# Side-chain swaps in a minibinder against a Holliday junction resolvase

The target, a Holliday junction resolvase from unclassified Euryarchaeota: MGRIFERELKGILRADEDMLVRVTKTCEDNEKKAYYRIQEKPFMVIRGAGSLGVDLVAIRSDLSLPIEVKSSVSDVLRFSRNEKLAVQAAEMMDDCRRVGLMPIYAFRYKRQRGDAWRIFTLDVGPINGRLRVVYSRLPKIAPSKEGNLIMRWHDGMPLNKFIDYIVTISS

The starting binder, 63 residues long: NGGPPRPINFRELLDVLKIYNDKIASEGIVPKDVPDMHKFFEEILREYLKKHNLSFDFSLIDS

Computed backbone of the complex, before any changes:
């Protein structure tokens, strides 16, 4: 039902060739090149089901990322629009702090050509080790004027750039 | 183990990830490639499932 974009992101992170061709079709050459770097260090991906309460978990030899996938026809996602969104973010924050993991919110803007994915994290710090630099550069989902969490697609890190970072630091 | 296992939840999966990460860091284990990484992670997951009487649907993993 709403799982098309979870499968798209899974395919990207697994370095699935058919998926990479499809998602980069309208990307600029430099963006396409960066996307394809995932082939150097692909992830094992677990799709969430029922009781797991998370959309994806991406696992690599040197890092692991719990991931929430959001998609919208709008370039703004307000967590106040659905009580479950704020609760989910709070739970992700608590869970990731407990084990020292960096959570990912991946925002797919449905009307965007090129690289339609933007990457955010939550303010879970501190993050130690190889991810410290990436964490410092990732936009954190921040409150609006009204104090509610908001994700503005244009503020996110493009997925092609995020791939480039996580492949570079793993080397 | 007594009774049928229940499905693993997210917090418990994160415990597995922490064990995996800790073993890599402390034992100097560096999986060479994706198949080696799958094998190592799945061994840890299976041990955790058995110890805690939990189940996991392995069809959720990309291969």
């Amino acid at each position: 039902m709403g799982r098309i974009f979870e499968r798209e992101l899974k395919g990207i992170l697994r370095a699935d060739e058919d998926m990479l061709v499809r998602v980069t079709k309208t990307c600029e050459d430099n963006e396409k090149k960066a996307y394809y770097r995932i082939q150097e260090k692909p992830f094992m991906v677990i799709r969430g089901a029922g009781s797991l309460g998370v959309d994806l978990v991406a696992i690599r030899s040197d890092l692991s990322l719990p991931i929430e996938v959001k998609s919208s026809v709008s370039d703004v996602l307000r967590f106040s629009r659905n009580e479950k969104l704020a609760v989910q973010a709070a739970e992700m924050m608590d869970d990731c702090r407990r084990v020292g993991l960096m959570p990912i919110y991946a925002f797919r803007y449905k009307r965007q050509r090129g690289d339609a994915w933007r990457i955010f994290t939550l303010d879970v710090g501190p993050i130690n080790g190889r991810l410290r630099v990436v964490y410092s550069r990732l936009p954190k989902i921040a409150p609006s004027k009204e104090g509610n969490l908001i994700m503005r697609w244009h503020d996110g890190m493009p997925l092609n750039k995020f791939i480039d970072y996580i492949v570079t630091i793993s080397s | 183990n007594g009774g049928p296992p229940r499905p693993i939840n997210f917090r418990e999966l994160l415990d597995v990830l922490k064990i995996y990460n800790d073993k890599i860091a402390s034992e100097g284990i560096v999986p060479k490639d994706v198949p080696d990484m799958h094998k190592f992670f799945e061994e840890i997951l299976r041990e955790y499932l058995k110890k805690h009487n939990l189940s996991f649907d392995f069809s959720l993993i990309d291969s």

The site centres on target strands bearing the hydrophobic Met44, Ile46 and Ile59, flanked by loops around Leu52 and Ser61 and a helix carrying Asp95, Arg98 and Val99. The binder meets it with two helices and a C-terminal tail.

Every structure and every effect on binding here comes from computational prediction, with nothing measured. Each variant is made from, and compared with, the incumbent: the best design so far.

## Variant 1

Q: Does predicted binding rise after L13E and F56S?

A: No, it falls sharply, and the starting design stays. Binder Leu13 and Phe56 both rest against target Ile46, with Leu13 also reaching target Leu52. The variant cannot be placed reliably, probably because a carboxylate and a small hydroxyl make poor cover for this hydrophobic patch.

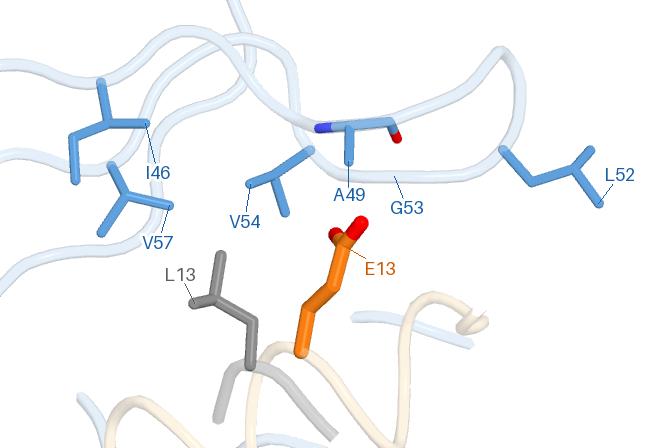
L13E near target Ile46 and Leu52, with the old side chain gray, the new one orange and target residues blue. Only one of the repeated predictions is pictured each time, with dashes for its possible hydrogen bonds; a bond that most other predictions lack is treated as absent in the text.

## Variant 2

Q: Will R11K, L17E and K18E let the binder engage the target more strongly?

A: No, far less strongly in the prediction, with no dependable bound arrangement. In the incumbent, Arg11 forms a salt bridge with target Asp95, Lys18 leans on target Val99, and Leu17 nestles among target Val57, Ile59, Ser64 and Leu101. Burying a charge at position 17 is a likely cost, though the swaps cannot be separated.

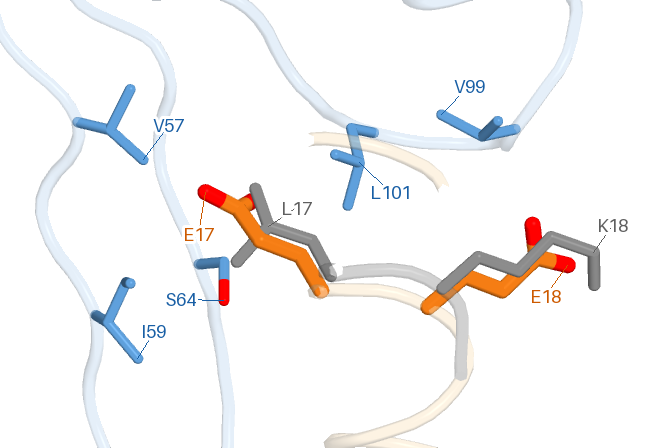
L17E and K18E beside target Val57, Ile59, Val99 and Leu101.

## Variant 3

Q: Do F10S and D62G weaken the interaction between binder and target?

A: Yes, the modelled interaction weakens. Binder Ser10 hydrogen-bonds to the backbone of target Leu52 but lacks the ring's reach to target Pro66, Met92 and Asp95. In the tail, Gly62 gives up a salt bridge to target Arg14 and hydrogen bonds to target Val45. Either loss could explain the decline.

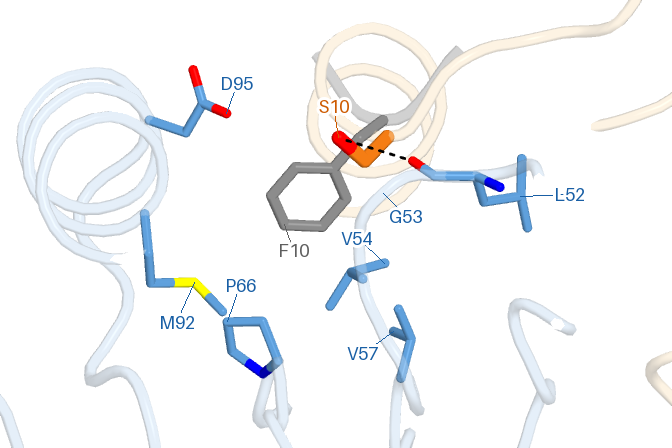
F10S among target Leu52, Val54, Pro66 and Met92.

## Variant 4

Q: True or false: the F41W, L60F variant would outperform the incumbent.

A: False, it is predicted to underperform. Trp41 in the binder's second helix covers target Met44, Ile46 and Ile59 just as phenylalanine does, and binder Phe60 adds packing against target Arg47. However, binder Leu13 leaves target Ile46, and binder Asp62 loses target Met44 and one bond to Val45. The extra bulk may displace its neighbours.

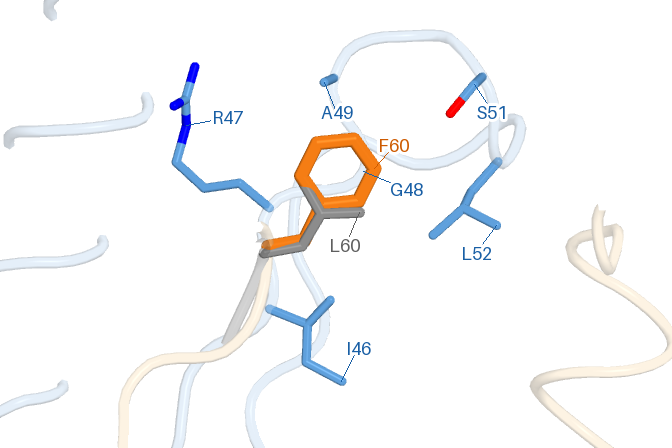
L60F beside target Ile46, Arg47 and Ala49.

## Variant 5

Q: Claim: the F56S, I61L variant and the incumbent bind about equally. True or false?

A: False; the variant is expected to bind worse. Binder residue 56 lets go of target Ile46, and residue 61 of target Met44. The backbone hydrogen bond between binder Leu60 and target Arg47 also disappears, suggesting that side-chain packing helps hold the tail along the target's strand.

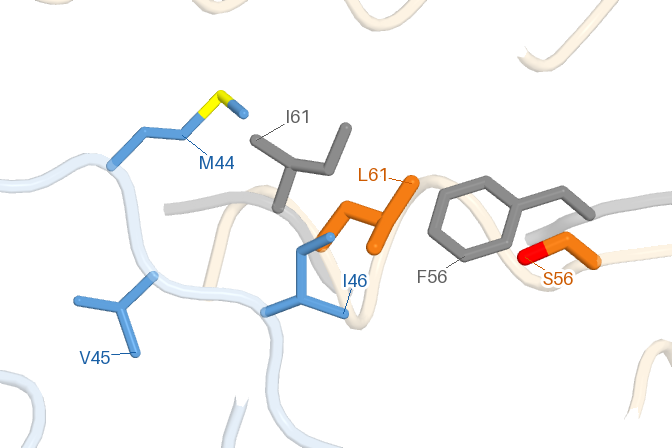
I61L and F56S along target Met44, Val45 and Ile46.

## Variant 6

Q: If the incumbent acquires L60F and D62S, which direction would binding move?

A: Downward, according to the prediction. Binder Phe60 keeps the backbone bond to target Arg47 and adds one to target Lys10. Ser62, short and uncharged, loses the aspartate's links to target Arg14, Met44 and Val45. That seems costly, but L60F also appears in weaker variant 4 and may share responsibility.

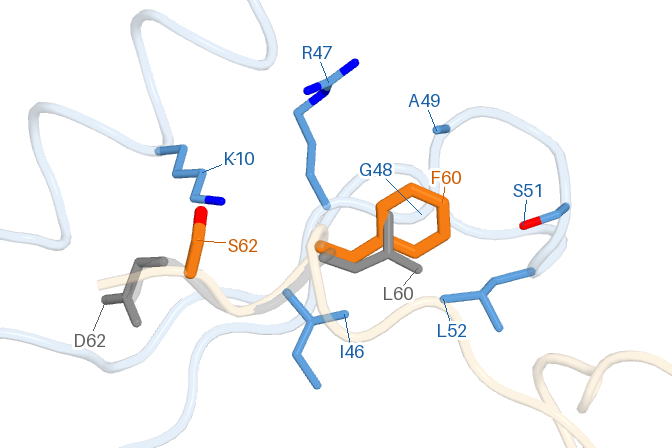
L60F and D62S with target Lys10, Arg47 and Ala49.

## Variant 7

Q: Does binding rise after F10L and L60K?

A: No, computed binding stays flat, so the starting design remains the incumbent. Of the phenylalanine's partners, binder Leu10 keeps only target Val54. Binder Lys60 preserves the backbone bond to target Arg47 and trades contact with target Ala49 for a hydrogen bond to Ser51. Either both swaps are tolerated or their effects offset each other.

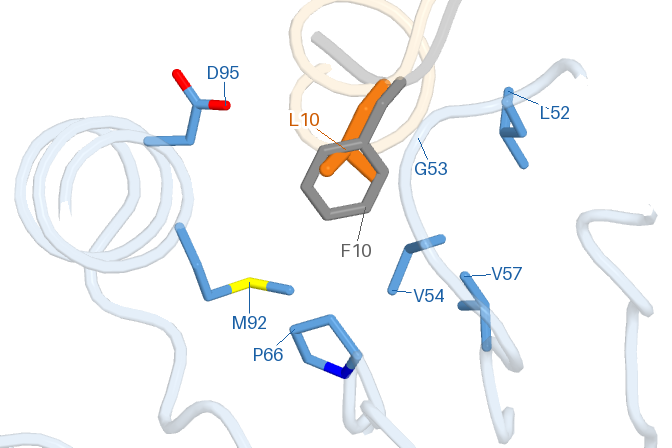
F10L facing target Val54, Pro66 and Met92.

## Variant 8

Q: Will F56Y and L60V let the binder engage the target more strongly?

A: No, less strongly as modelled. Binder Tyr56 only grazes target Ile46, perhaps because its added hydroxyl favours solvent. Binder Val60 loses both the backbone bond to target Arg47 and the contact with Ala49. As in variant 5, a looser tail accompanies the decline.

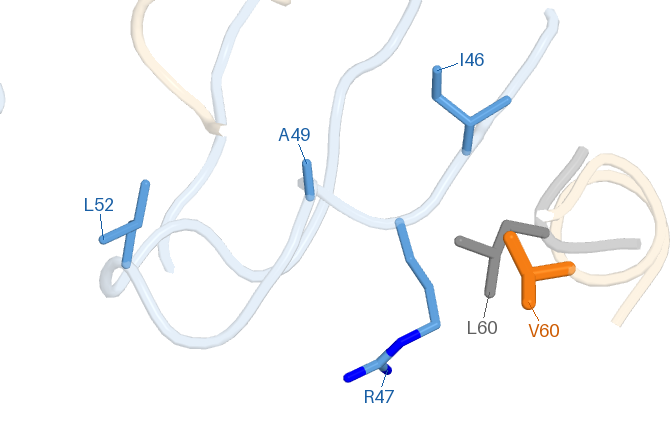
L60V near target Ile46, Arg47 and Ala49.

## Variant 9

Q: Do L14T and H38K weaken the interaction?

A: No, the predicted interaction tightens, and both swaps enter the incumbent. Where binder Leu14 lies against target Asp95 and Val99, Thr14 hydrogen-bonds to target Arg98 and touches Leu101. With a hydroxyl and a methyl, threonine plausibly suits this border between charged and nonpolar surface. Binder Lys38 keeps histidine's contact with target Met44, and its share of the gain is unknown.

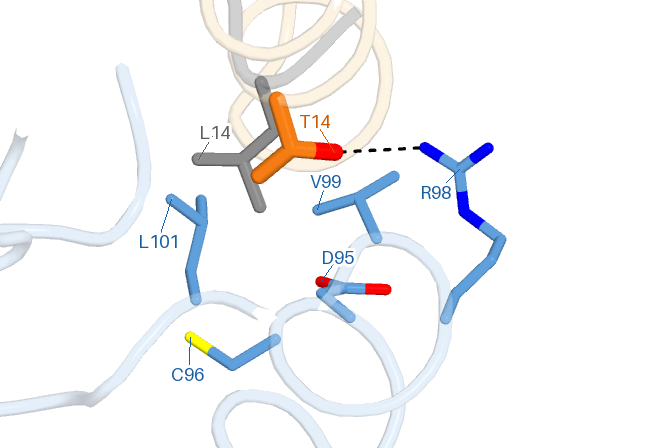
L14T beside target Asp95, Arg98, Val99 and Leu101.

## Variant 10

Q: True or false: the I8Q, Y20P variant would outperform the incumbent.

A: False, it is predicted to do far worse, with no trustworthy placement. Binder Ile8 merely brushes target Leu52, whereas Tyr20 covers target Ile59 and bonds to the backbone of target Arg60. Proline is the likelier culprit: it removes the aromatic ring and lacks the amide hydrogen needed within the binder's first helix.

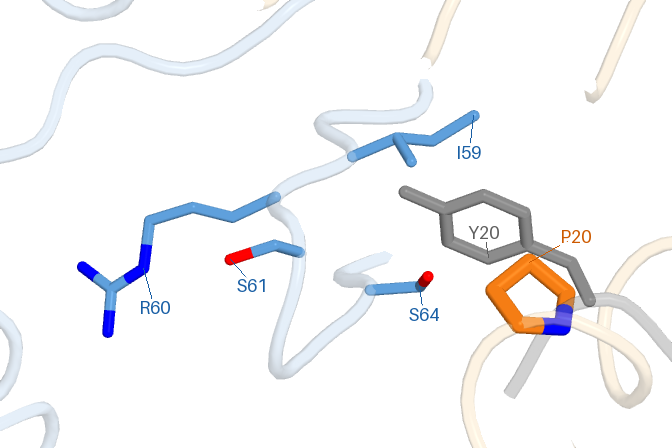
Y20P, overlaid on the incumbent's pose, near target Ile59 and Arg60.

## Variant 11

Q: Claim: the Y20F, P31F variant and the incumbent bind about equally. True or false?

A: False; the variant is computed to bind better and becomes the incumbent. Binder Phe20 stays on target Ile59 without the hydrogen bond to Arg60, so the hydroxyl appears dispensable. Phe31, in a binder loop, takes over proline's contact with target Ser61, and binder Asn21 gains a bond to that serine's backbone. A better fit to this loop may outweigh some packing lost elsewhere.

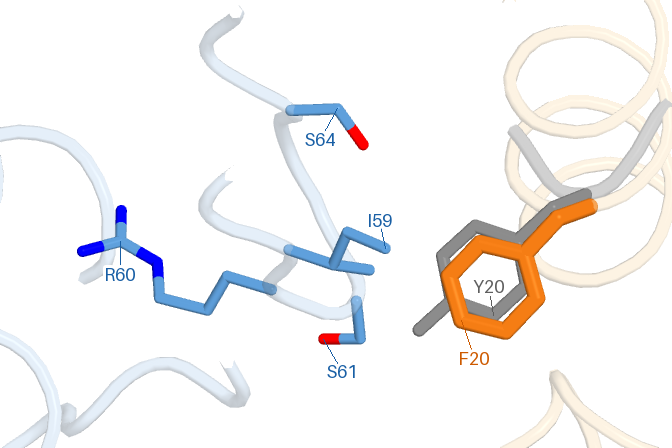
Y20F beside target Ile59, Arg60 and Ser61.

## Variant 12

Q: Suppose the incumbent acquires F10Y and K38R. Which way would binding move?

A: Downward, the prediction suggests. Binder Tyr10 retains most of the ring's contacts but loses target Cys96, while binder Arg38 still lies on target Met44. A hydroxyl may be unwelcome in the largely nonpolar pocket around position 10, though such similar contacts explain little.

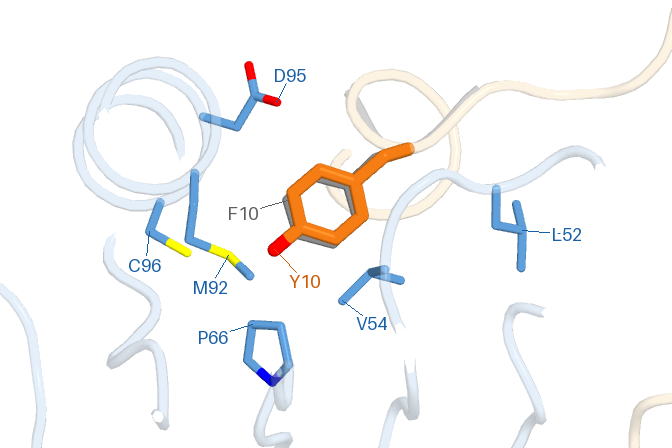
F10Y among target Val54, Pro66, Met92 and Cys96.

## Variant 13

Q: Does binding rise after L17R and I24V?

A: No, predicted binding falls steeply. Binder Arg17 hydrogen-bonds to target Ser64 but loses Val57, and nearby binder Thr14 parts from target Arg98 and Leu101. Binder Val24 keeps isoleucine's contact with target Ser61. Together with variant 2, this suggests that position 17 tolerates neither charge.

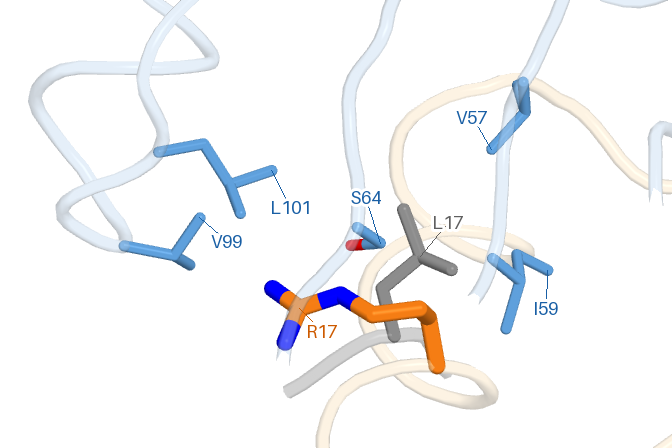
L17R among target Val57, Ile59, Ser64 and Leu101.

## Variant 14

Q: Will K18V and K38F let the binder engage the target more strongly?

A: No, weaker engagement is expected. Binder Val18 and Phe38 meet the same partners as the lysines, target Val99 and Met44. Elsewhere, binder Met37 loses target Met44 and binder Phe10 loses target Cys96, but other contacts form, leaving the cause unclear. Added hydrophobicity is no guarantee of improvement.

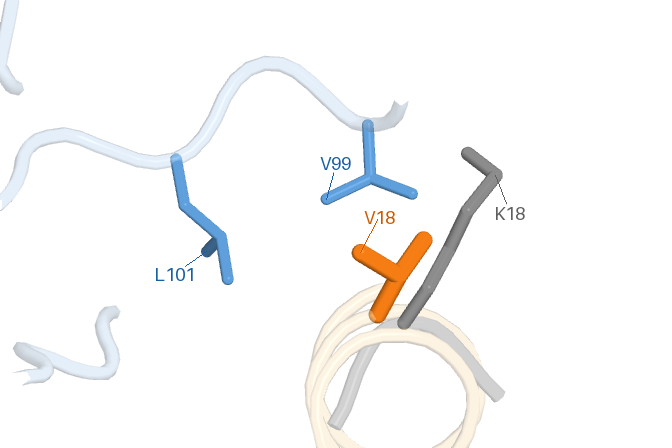
K18V next to target Val99 and Leu101.

## Variant 15

Q: Do K18W and S63E weaken the interaction?

A: No, the modelled interaction is essentially unaffected, and the incumbent stays. Binder Trp18 remains on target Val99, while binder Glu63 exchanges a backbone bond to target Lys10 for a salt bridge with Arg14. Binder Asn21 loses its bonds to target Ser61 and Ser64, possibly cancelling any benefit.

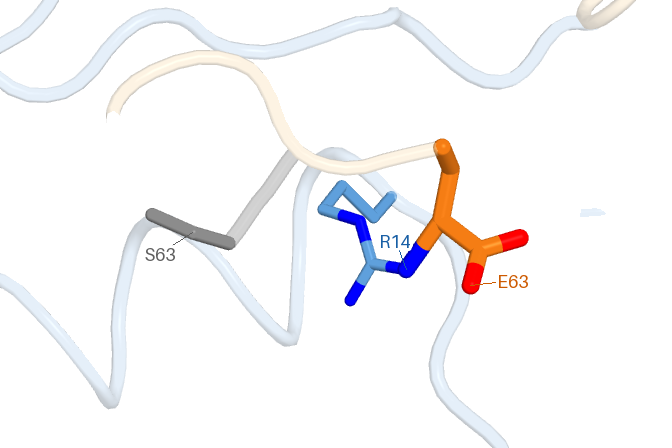
S63E near target Arg14, with the old binder overlaid on the new pose.

## Variant 16

Q: True or false: the N9T, N21H, K38R variant would outperform the incumbent.

A: True, it is predicted to bind better, and all three swaps carry forward. Binder His21 keeps asparagine's hydrogen bonds to target Ser61 and Ser64 while adding packing along target Ser61, Asp62, Leu63 and Ser64. Binder Thr9 hardly reaches the target, and Arg38 stays on target Met44. The polar histidine ring is the most plausible contributor, although it is not tested alone.

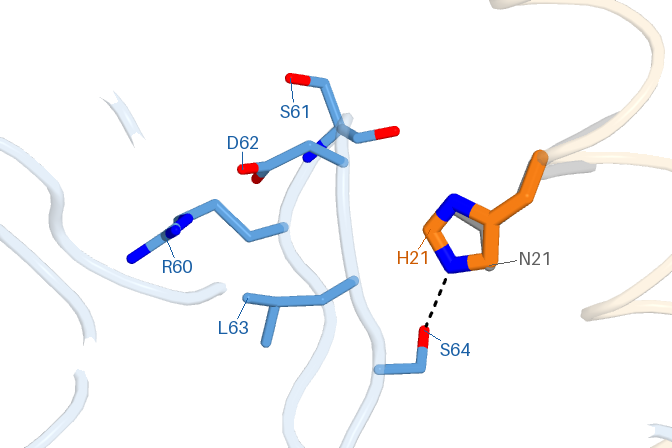
N21H against target Ser61, Asp62, Leu63 and Ser64.

## Variant 17

Q: Claim: the R11K, L60N variant and the incumbent bind about equally. True or false?

A: True, about equally by prediction, and neither swap is kept. Binder Lys11 loses the salt bridge to target Asp95 but still lies against it and Arg98. Binder Asn60 drops target Ala49 yet keeps the backbone bond to Arg47. As in variant 7, a polar residue seems acceptable at position 60 when that bond survives.

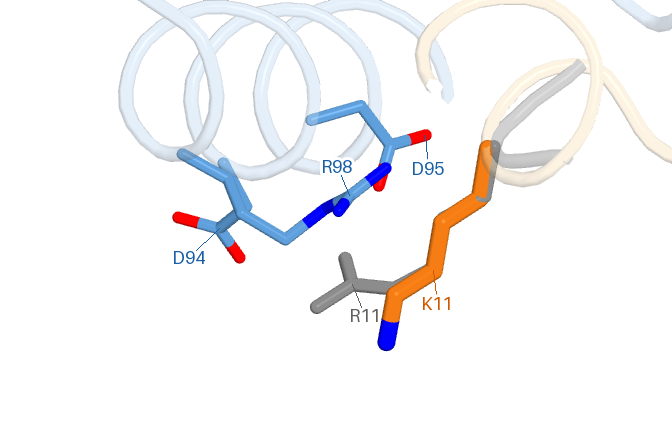
R11K beside target Asp94, Asp95 and Arg98.

## The best design and what the target wants

Variant 16 ranks highest, carrying N9T, L14T, Y20F, N21H, P31F and H38R relative to the start. Its interface is confidently modelled, and its predicted binding is far better than the starting design's.

Its sequence: NGGPPRPITFRELTDVLKIFHDKIASEGIVFKDVPDMRKFFEEILREYLKKHNLSFDFSLIDS

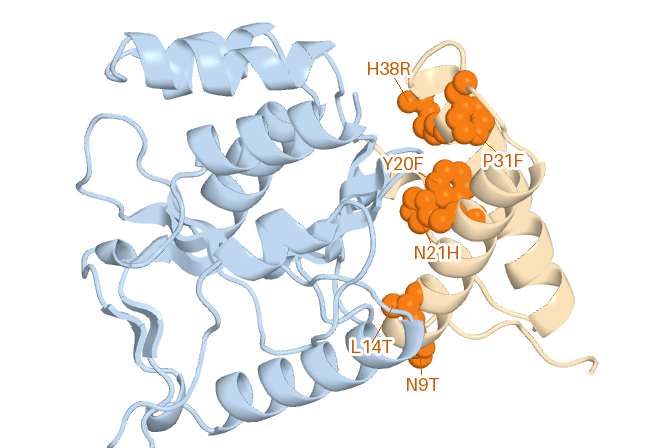
The final complex, with the target pale blue, the binder pale orange and side chains that differ from the start as orange spheres.

The predictions favour a hydrophobic centre: binder Leu13 by target Leu52, Leu17 and Phe20 on target Ile59, and Phe41 and Phe56 on target Ile46. Binder Phe10 fills the pocket at target Val54, Pro66 and Met92, though leucine may serve.

At the edges, they favour side chains that both pack and hydrogen-bond, such as binder Thr14 by target Arg98 and His21 along the target's Ser61 loop. The tail fares best with its backbone paired to target Val45 and Arg47, and its Asp62 facing target Arg14. Binder positions 11, 18, 60 and 63 appear to allow some variety.

Because the swaps come in groups, the cautions are inferences: avoid charge at binder positions 13 and 17, proline within the first helix, extra bulk at 41, and swaps at 56 or 60 to 62 that loosen the tail from the target's strand.